A methionine on one of the target's helices lies at the centre of the site considered here, with arginines and acidic residues around it. The target is a bacterial TfoX C-terminal domain-containing protein, and the binder is a nanobody, numbered sequentially rather than by an antibody scheme. All structures and outcomes are computed predictions, assessed at the interface, and none is measured.

Target sequence: MRDKSAHLGSCIEKETAMLNIGPTSRTWLAEVGIATVEDLRRAGVVTVWRMVKERQPKATLNLLWGLEGAATGRDWRAIDTARKAELKQAALRM

Starting nanobody: QVQLVESGGGVVQAGGSLRLSCAASGSTSIIVQWAWYRQAPGNVRRLVAAIWTTVPLENYEDSVRGRFTISRDNAENTVSLQMNSLKPEDTAIYYCNVMLYSPSTDKFRFSWGQGTQVTVSS

The first variant changes the binder's Pro56 to Asp and Leu57 to Phe, in CDR2. The proline backbone hydrogen-bonds to target Arg42, while the leucine rests against Asp39 and Arg42. The prediction is that binding deteriorates sharply. No reliable pose emerges, so the contacts offer no explanation.

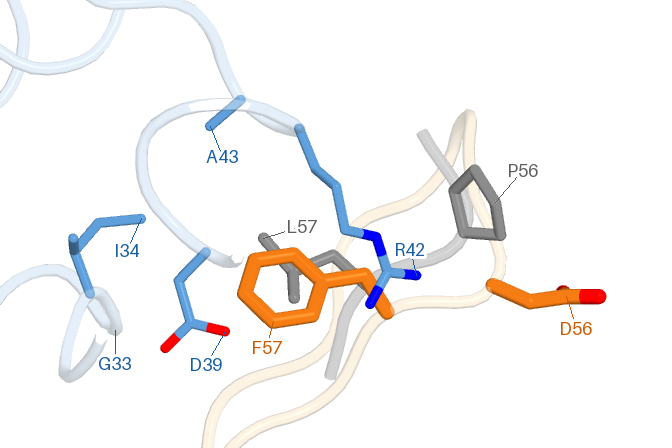
Pro56 to Asp and Leu57 to Phe near target Asp39 and Arg42, with old side chains gray, new ones orange and target residues blue. The close-ups each come from a single predicted structure, whose polar contacts are dashed; the text follows the consensus of the predictions, so the two can differ.

The next changes Gln33 to Met in CDR1 and Trp52 to Val in CDR2. Both original residues touch target Met51; the glutamine also hydrogen-bonds to the target's Val32 backbone, and the tryptophan covers its Ile34 and Ala43. The starting design is expected to remain much the better binder. The variant cannot be placed confidently, perhaps because it gives up both a polar amide and a broad ring.

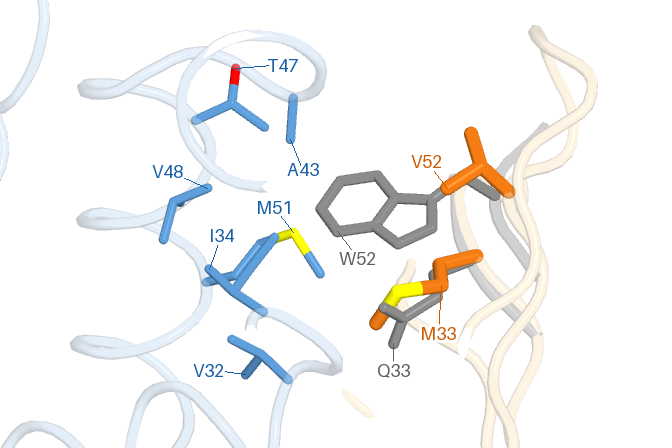
Gln33 to Met and Trp52 to Val, laid onto the earlier pose, near target Val32, Ile34 and Met51.

Asn59 to Asp is paired with Tyr101 to Leu. The CDR2 asparagine hydrogen-bonds to target Asp39 and the Gly33 backbone, whereas the CDR3 tyrosine only grazes Arg50. Together they are a large predicted setback, with no dependable pose. Repulsion between the new aspartate and Asp39 is a plausible cause.

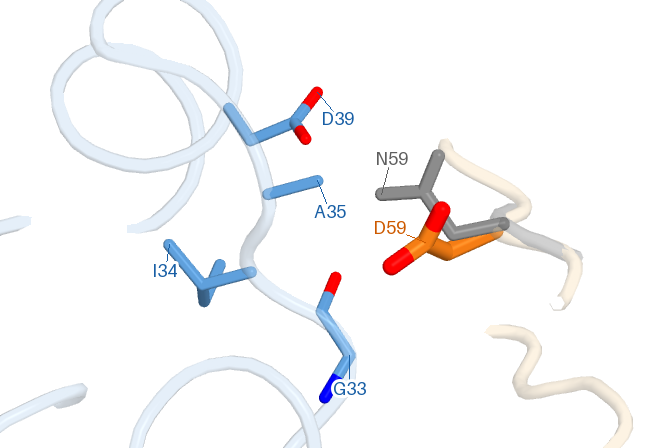
Asn59 to Asp, laid onto the earlier pose, near target Gly33 and Asp39.

In CDR3, Phe108 to Leu and Phe110 to Leu replace rings that lie against target Arg50 and Met51, and Glu54 and Arg55, respectively. This variant ranks far below the starting design for predicted binding. Its pose is uncertain, but leucines may cover these long side chains less well than flat rings do.

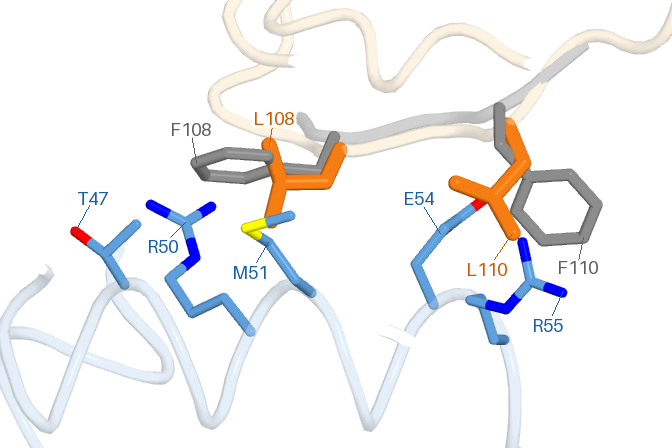
Phe108 to Leu and Phe110 to Leu, laid onto the earlier pose, near target Arg50, Met51, Glu54 and Arg55.

Leu57 to Ile comes with Met99 to Phe. The leucine contacts target Asp39 and Arg42, and the CDR3 methionine contacts Met51 and Arg55. The modelled complex is much more stable, making this the best design so far. Ile57 additionally reaches Ala43, Phe99 adds the target's Val32 and Glu54, and Trp52 gains a hydrogen bond to that valine's backbone. Fuller packing probably helps, though neither substitution can be credited alone.

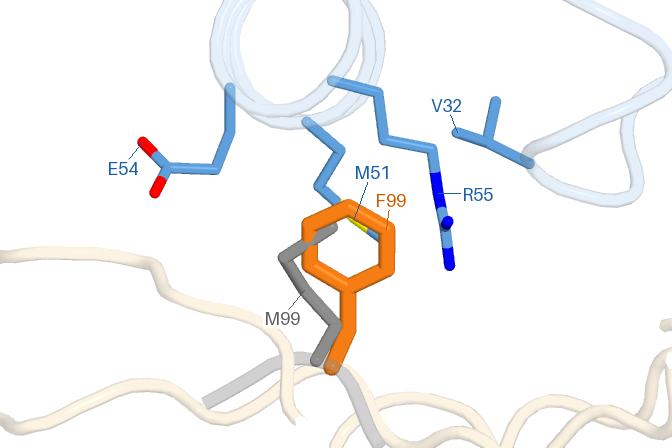
Met99 to Phe beside target Val32, Met51, Glu54 and Arg55.

On this new background, Ile57 to Tyr and Phe110 to Tyr alter the residues facing target Asp39, Arg42 and Ala43, and Glu54 and Arg55, respectively. The pair seems to hurt predicted binding badly and yields no trustworthy pose. As with phenylalanine earlier, a ring may be too bulky at position 57.

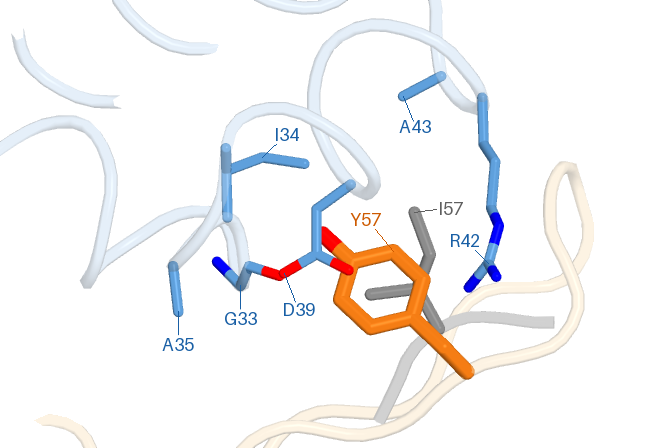
Ile57 to Tyr, laid onto the earlier pose, near target Asp39, Arg42 and Ala43.

Thr105 to Ser trims a CDR3 residue with no persistent target contact. Computed binding holds roughly steady, and the threonine is kept. Serine makes no lasting contact either, which probably explains the indifference.

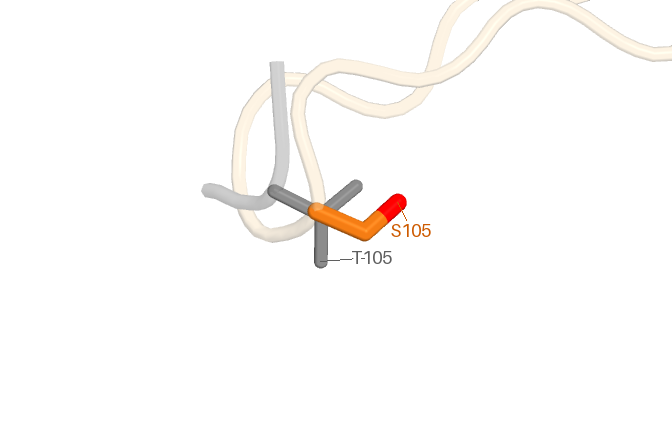
Thr105 to Ser, with no target residue close enough to be drawn.

Trp52 to Phe is combined with Val55 to Asp. The tryptophan bonds to the target's Val32 backbone and touches Ile34, Ala43, Thr47 and Met51; the valine leans on Arg42. The best design so far is expected to remain by far the better binder. Asp55 forms a salt bridge with Arg42, but Phe52 loses the Val32 bond and Thr47 contact, and hydrogen bonds from binder Pro56 to Arg42 and binder Asn97 to Arg55 disappear. The new charge pair apparently fails to compensate.

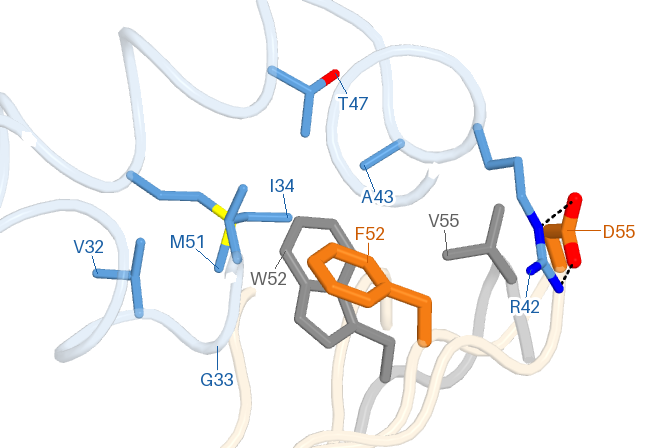
Trp52 to Phe and Val55 to Asp near target Ile34, Arg42, Ala43 and Met51.

Asp106 to Trp and Lys107 to Leu remove two CDR3 charges. The aspartate holds target Arg50 through a salt bridge and a backbone hydrogen bond, while the lysine only brushes it. The result is a severe predicted setback, without a credible pose. Losing the salt bridge may contribute, as may the added bulk.

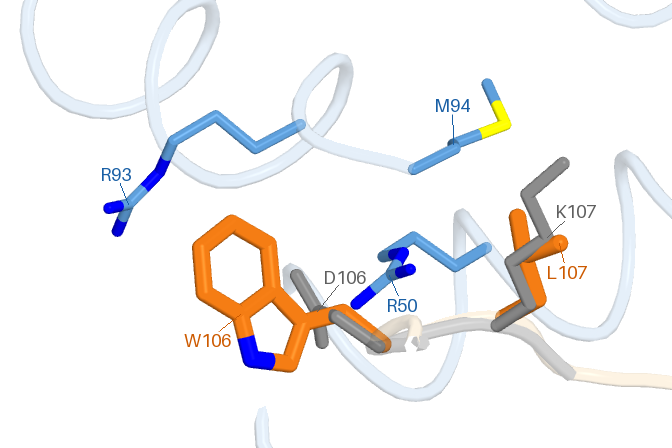
Asp106 to Trp and Lys107 to Leu, laid onto the earlier pose, near target Arg50 and Arg93.

Phe110 to Trp enlarges the ring lying on target Glu54 and Arg55. The variant ranks higher for predicted binding and becomes the best design so far. Trp110 retains both contacts, extends to the target's Val32 and Met51, and hydrogen-bonds to the Met51 backbone. Its wider surface and ring NH likely outweigh losses elsewhere, including Trp52's bond to target Val32.

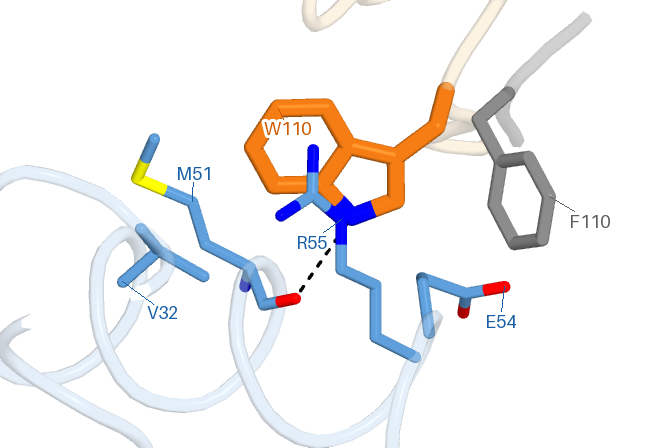
Phe110 to Trp beside target Val32, Met51, Glu54 and Arg55.

The binder's own Val32 to Gln, in CDR1, accompanies Trp110 to Gln. The valine scarcely meets target Thr47, whereas the tryptophan spans the target's Val32, Met51, Glu54 and Arg55. The modelled complex is less stable, and neither substitution is kept. Gln32 reaches Met51, but Gln110 contacts only Arg55, to which it hydrogen-bonds. That bond seems a poor exchange for the ring's coverage.

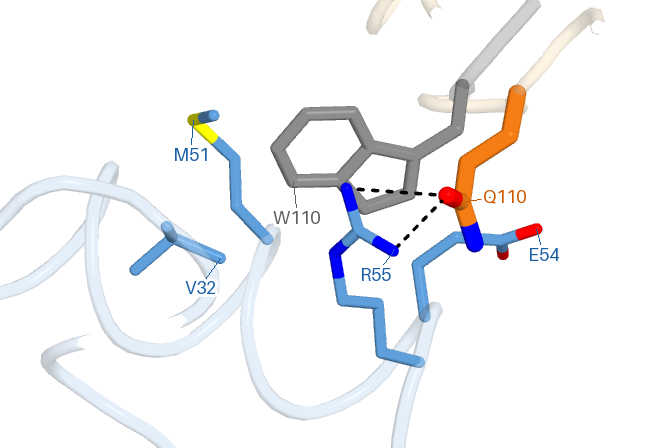
Trp110 to Gln beside target Val32, Met51, Glu54 and Arg55.

In CDR2, Ala50 to Ser is joined by Ile57 to Arg. The alanine lightly touches target Gly33, and the isoleucine sits against Asp39, Arg42 and Ala43. Predicted binding appears to suffer greatly, and no convincing pose is found. Arginine could pair with Asp39, but may instead crowd and repel Arg42.

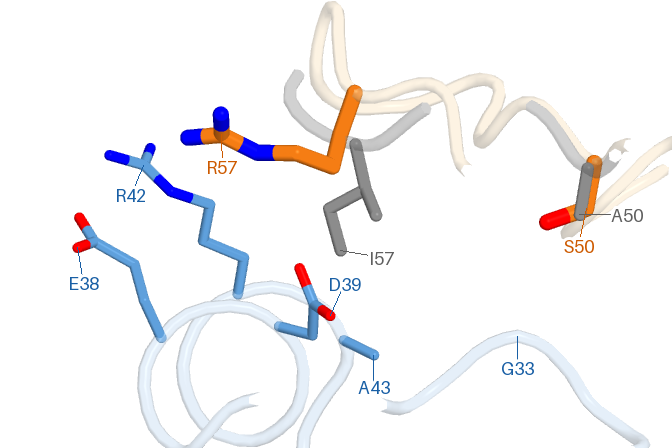
Ala50 to Ser and Ile57 to Arg near target Gly33, Asp39 and Arg42.

Pro56 to Gln replaces a residue that both rests on target Arg42 and bonds to it through the backbone. Predicted binding is about unchanged, and the proline stays. Gln56 loses the packing but preserves the hydrogen bond, suggesting that the proline ring itself adds little.

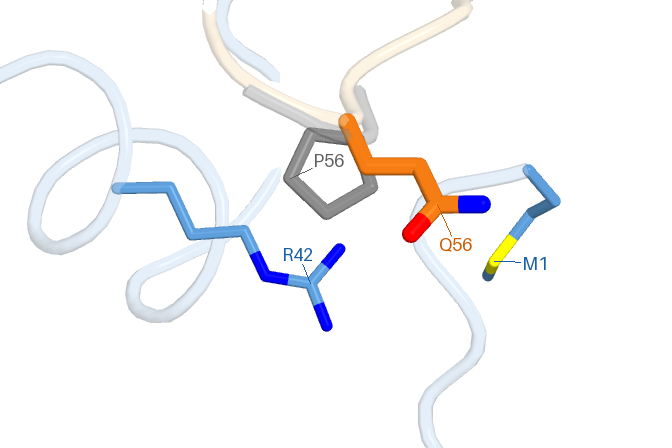
Pro56 to Gln near target Arg42 and Met1.

Trp52 to Phe now appears with Thr105 to Leu. Here the tryptophan touches target Gly33, Ile34 and Met51, and the threonine has no stable contact. The variant is expected to outperform the best design so far, and replaces it. Phe52 contacts Ile34, Ala43 and Met51, Leu105 remains unengaged, and binder Phe108 leaves Arg50. These contacts do not clearly explain the gain. The earlier decline with Phe52 may reflect Asp55, or the loss of a tryptophan hydrogen bond that is already absent here.

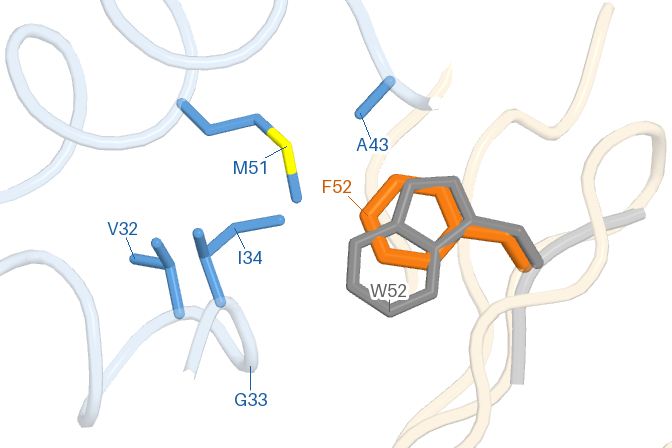
Trp52 to Phe near target Gly33, Ile34, Ala43 and Met51.

Phe99 to Ile and Phe108 to Ser remove two CDR3 rings, the first touching target Arg50, Met51 and Glu54, the second Met94. They are a major setback for predicted binding. No pose is well supported, plausibly because too much nonpolar surface is lost.

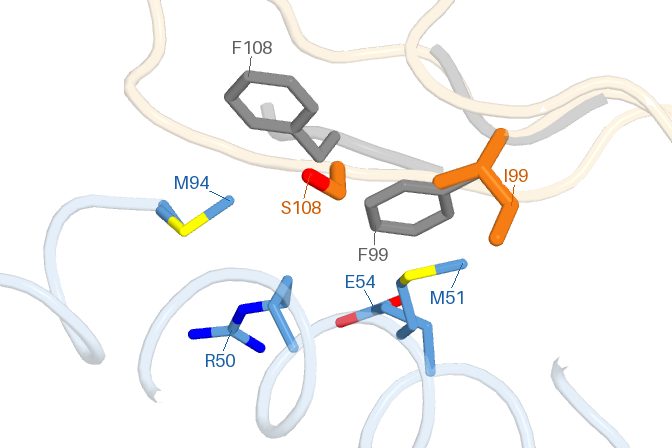
Phe99 to Ile and Phe108 to Ser, laid onto the earlier pose, near target Arg50, Met51, Glu54 and Met94.

Gln33 to Arg is paired with Trp110 to Phe. Both original residues touch target Met51 and hydrogen-bond to the target backbone, at Val32 and Met51 respectively. The variant ranks far lower for predicted binding. Arg33 keeps the glutamine's contacts, but Phe110 loses the hydrogen bond and its reach to target Val32. The pose shifts, and framework Tyr37 parts from Arg55. A positive charge near this arginine-rich helix may compound the loss of the tryptophan.

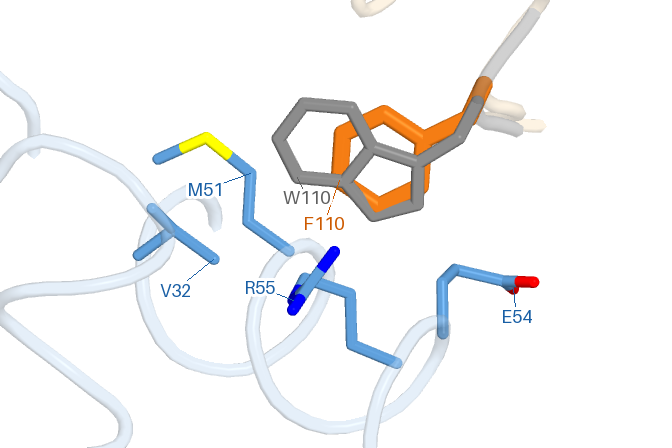
Trp110 to Phe beside target Val32, Met51, Glu54 and Arg55.

The best design overall therefore carries Trp52 to Phe, Leu57 to Ile, Met99 to Phe, Thr105 to Leu and Phe110 to Trp. It is predicted to bind far better than the starting nanobody, with a confidently modelled interface.

Final nanobody: QVQLVESGGGVVQAGGSLRLSCAASGSTSIIVQWAWYRQAPGNVRRLVAAIFTTVPIENYEDSVRGRFTISRDNAENTVSLQMNSLKPEDTAIYYCNVFLYSPSLDKFRWSWGQGTQVTVSS

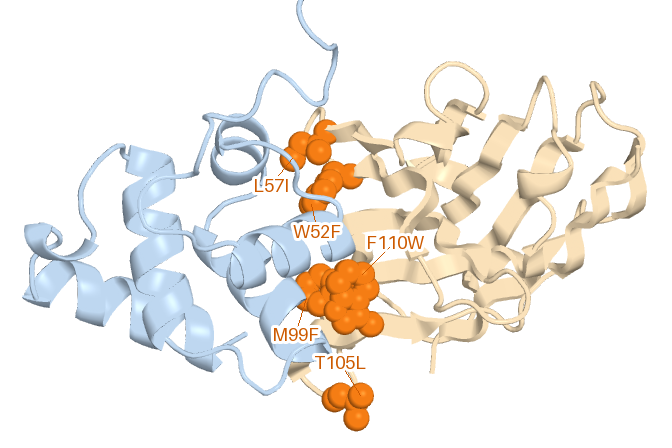
The whole final complex, with the target pale blue, the binder pale orange and side chains that differ from the start as orange spheres.

For this target, the predictions favor aromatic cover around Met51, supplied by binder Phe52, Phe99 and Trp110, with Phe108 against target Met94. Tryptophan at 110, which combines broad packing with a backbone hydrogen bond, is the only substitution shown to help on its own. Beside target Asp39 and Arg42, they favor compact nonpolar residues at binder positions 55 and 57. Neutral polar groups complete the interface: Gln33 bonds to the target's Val32 backbone, Asn59 to its Gly33 backbone and Asp39, and Tyr37 and Asn97 to Arg55. Position 56 accepts glutamine, and position 105 has some latitude. The changes to avoid, all inferred from paired substitutions, are shrinking the CDR3 rings, placing a ring or arginine at 57, introducing charge at 33, 55 or 59, and making Asp106 and Lys107 hydrophobic.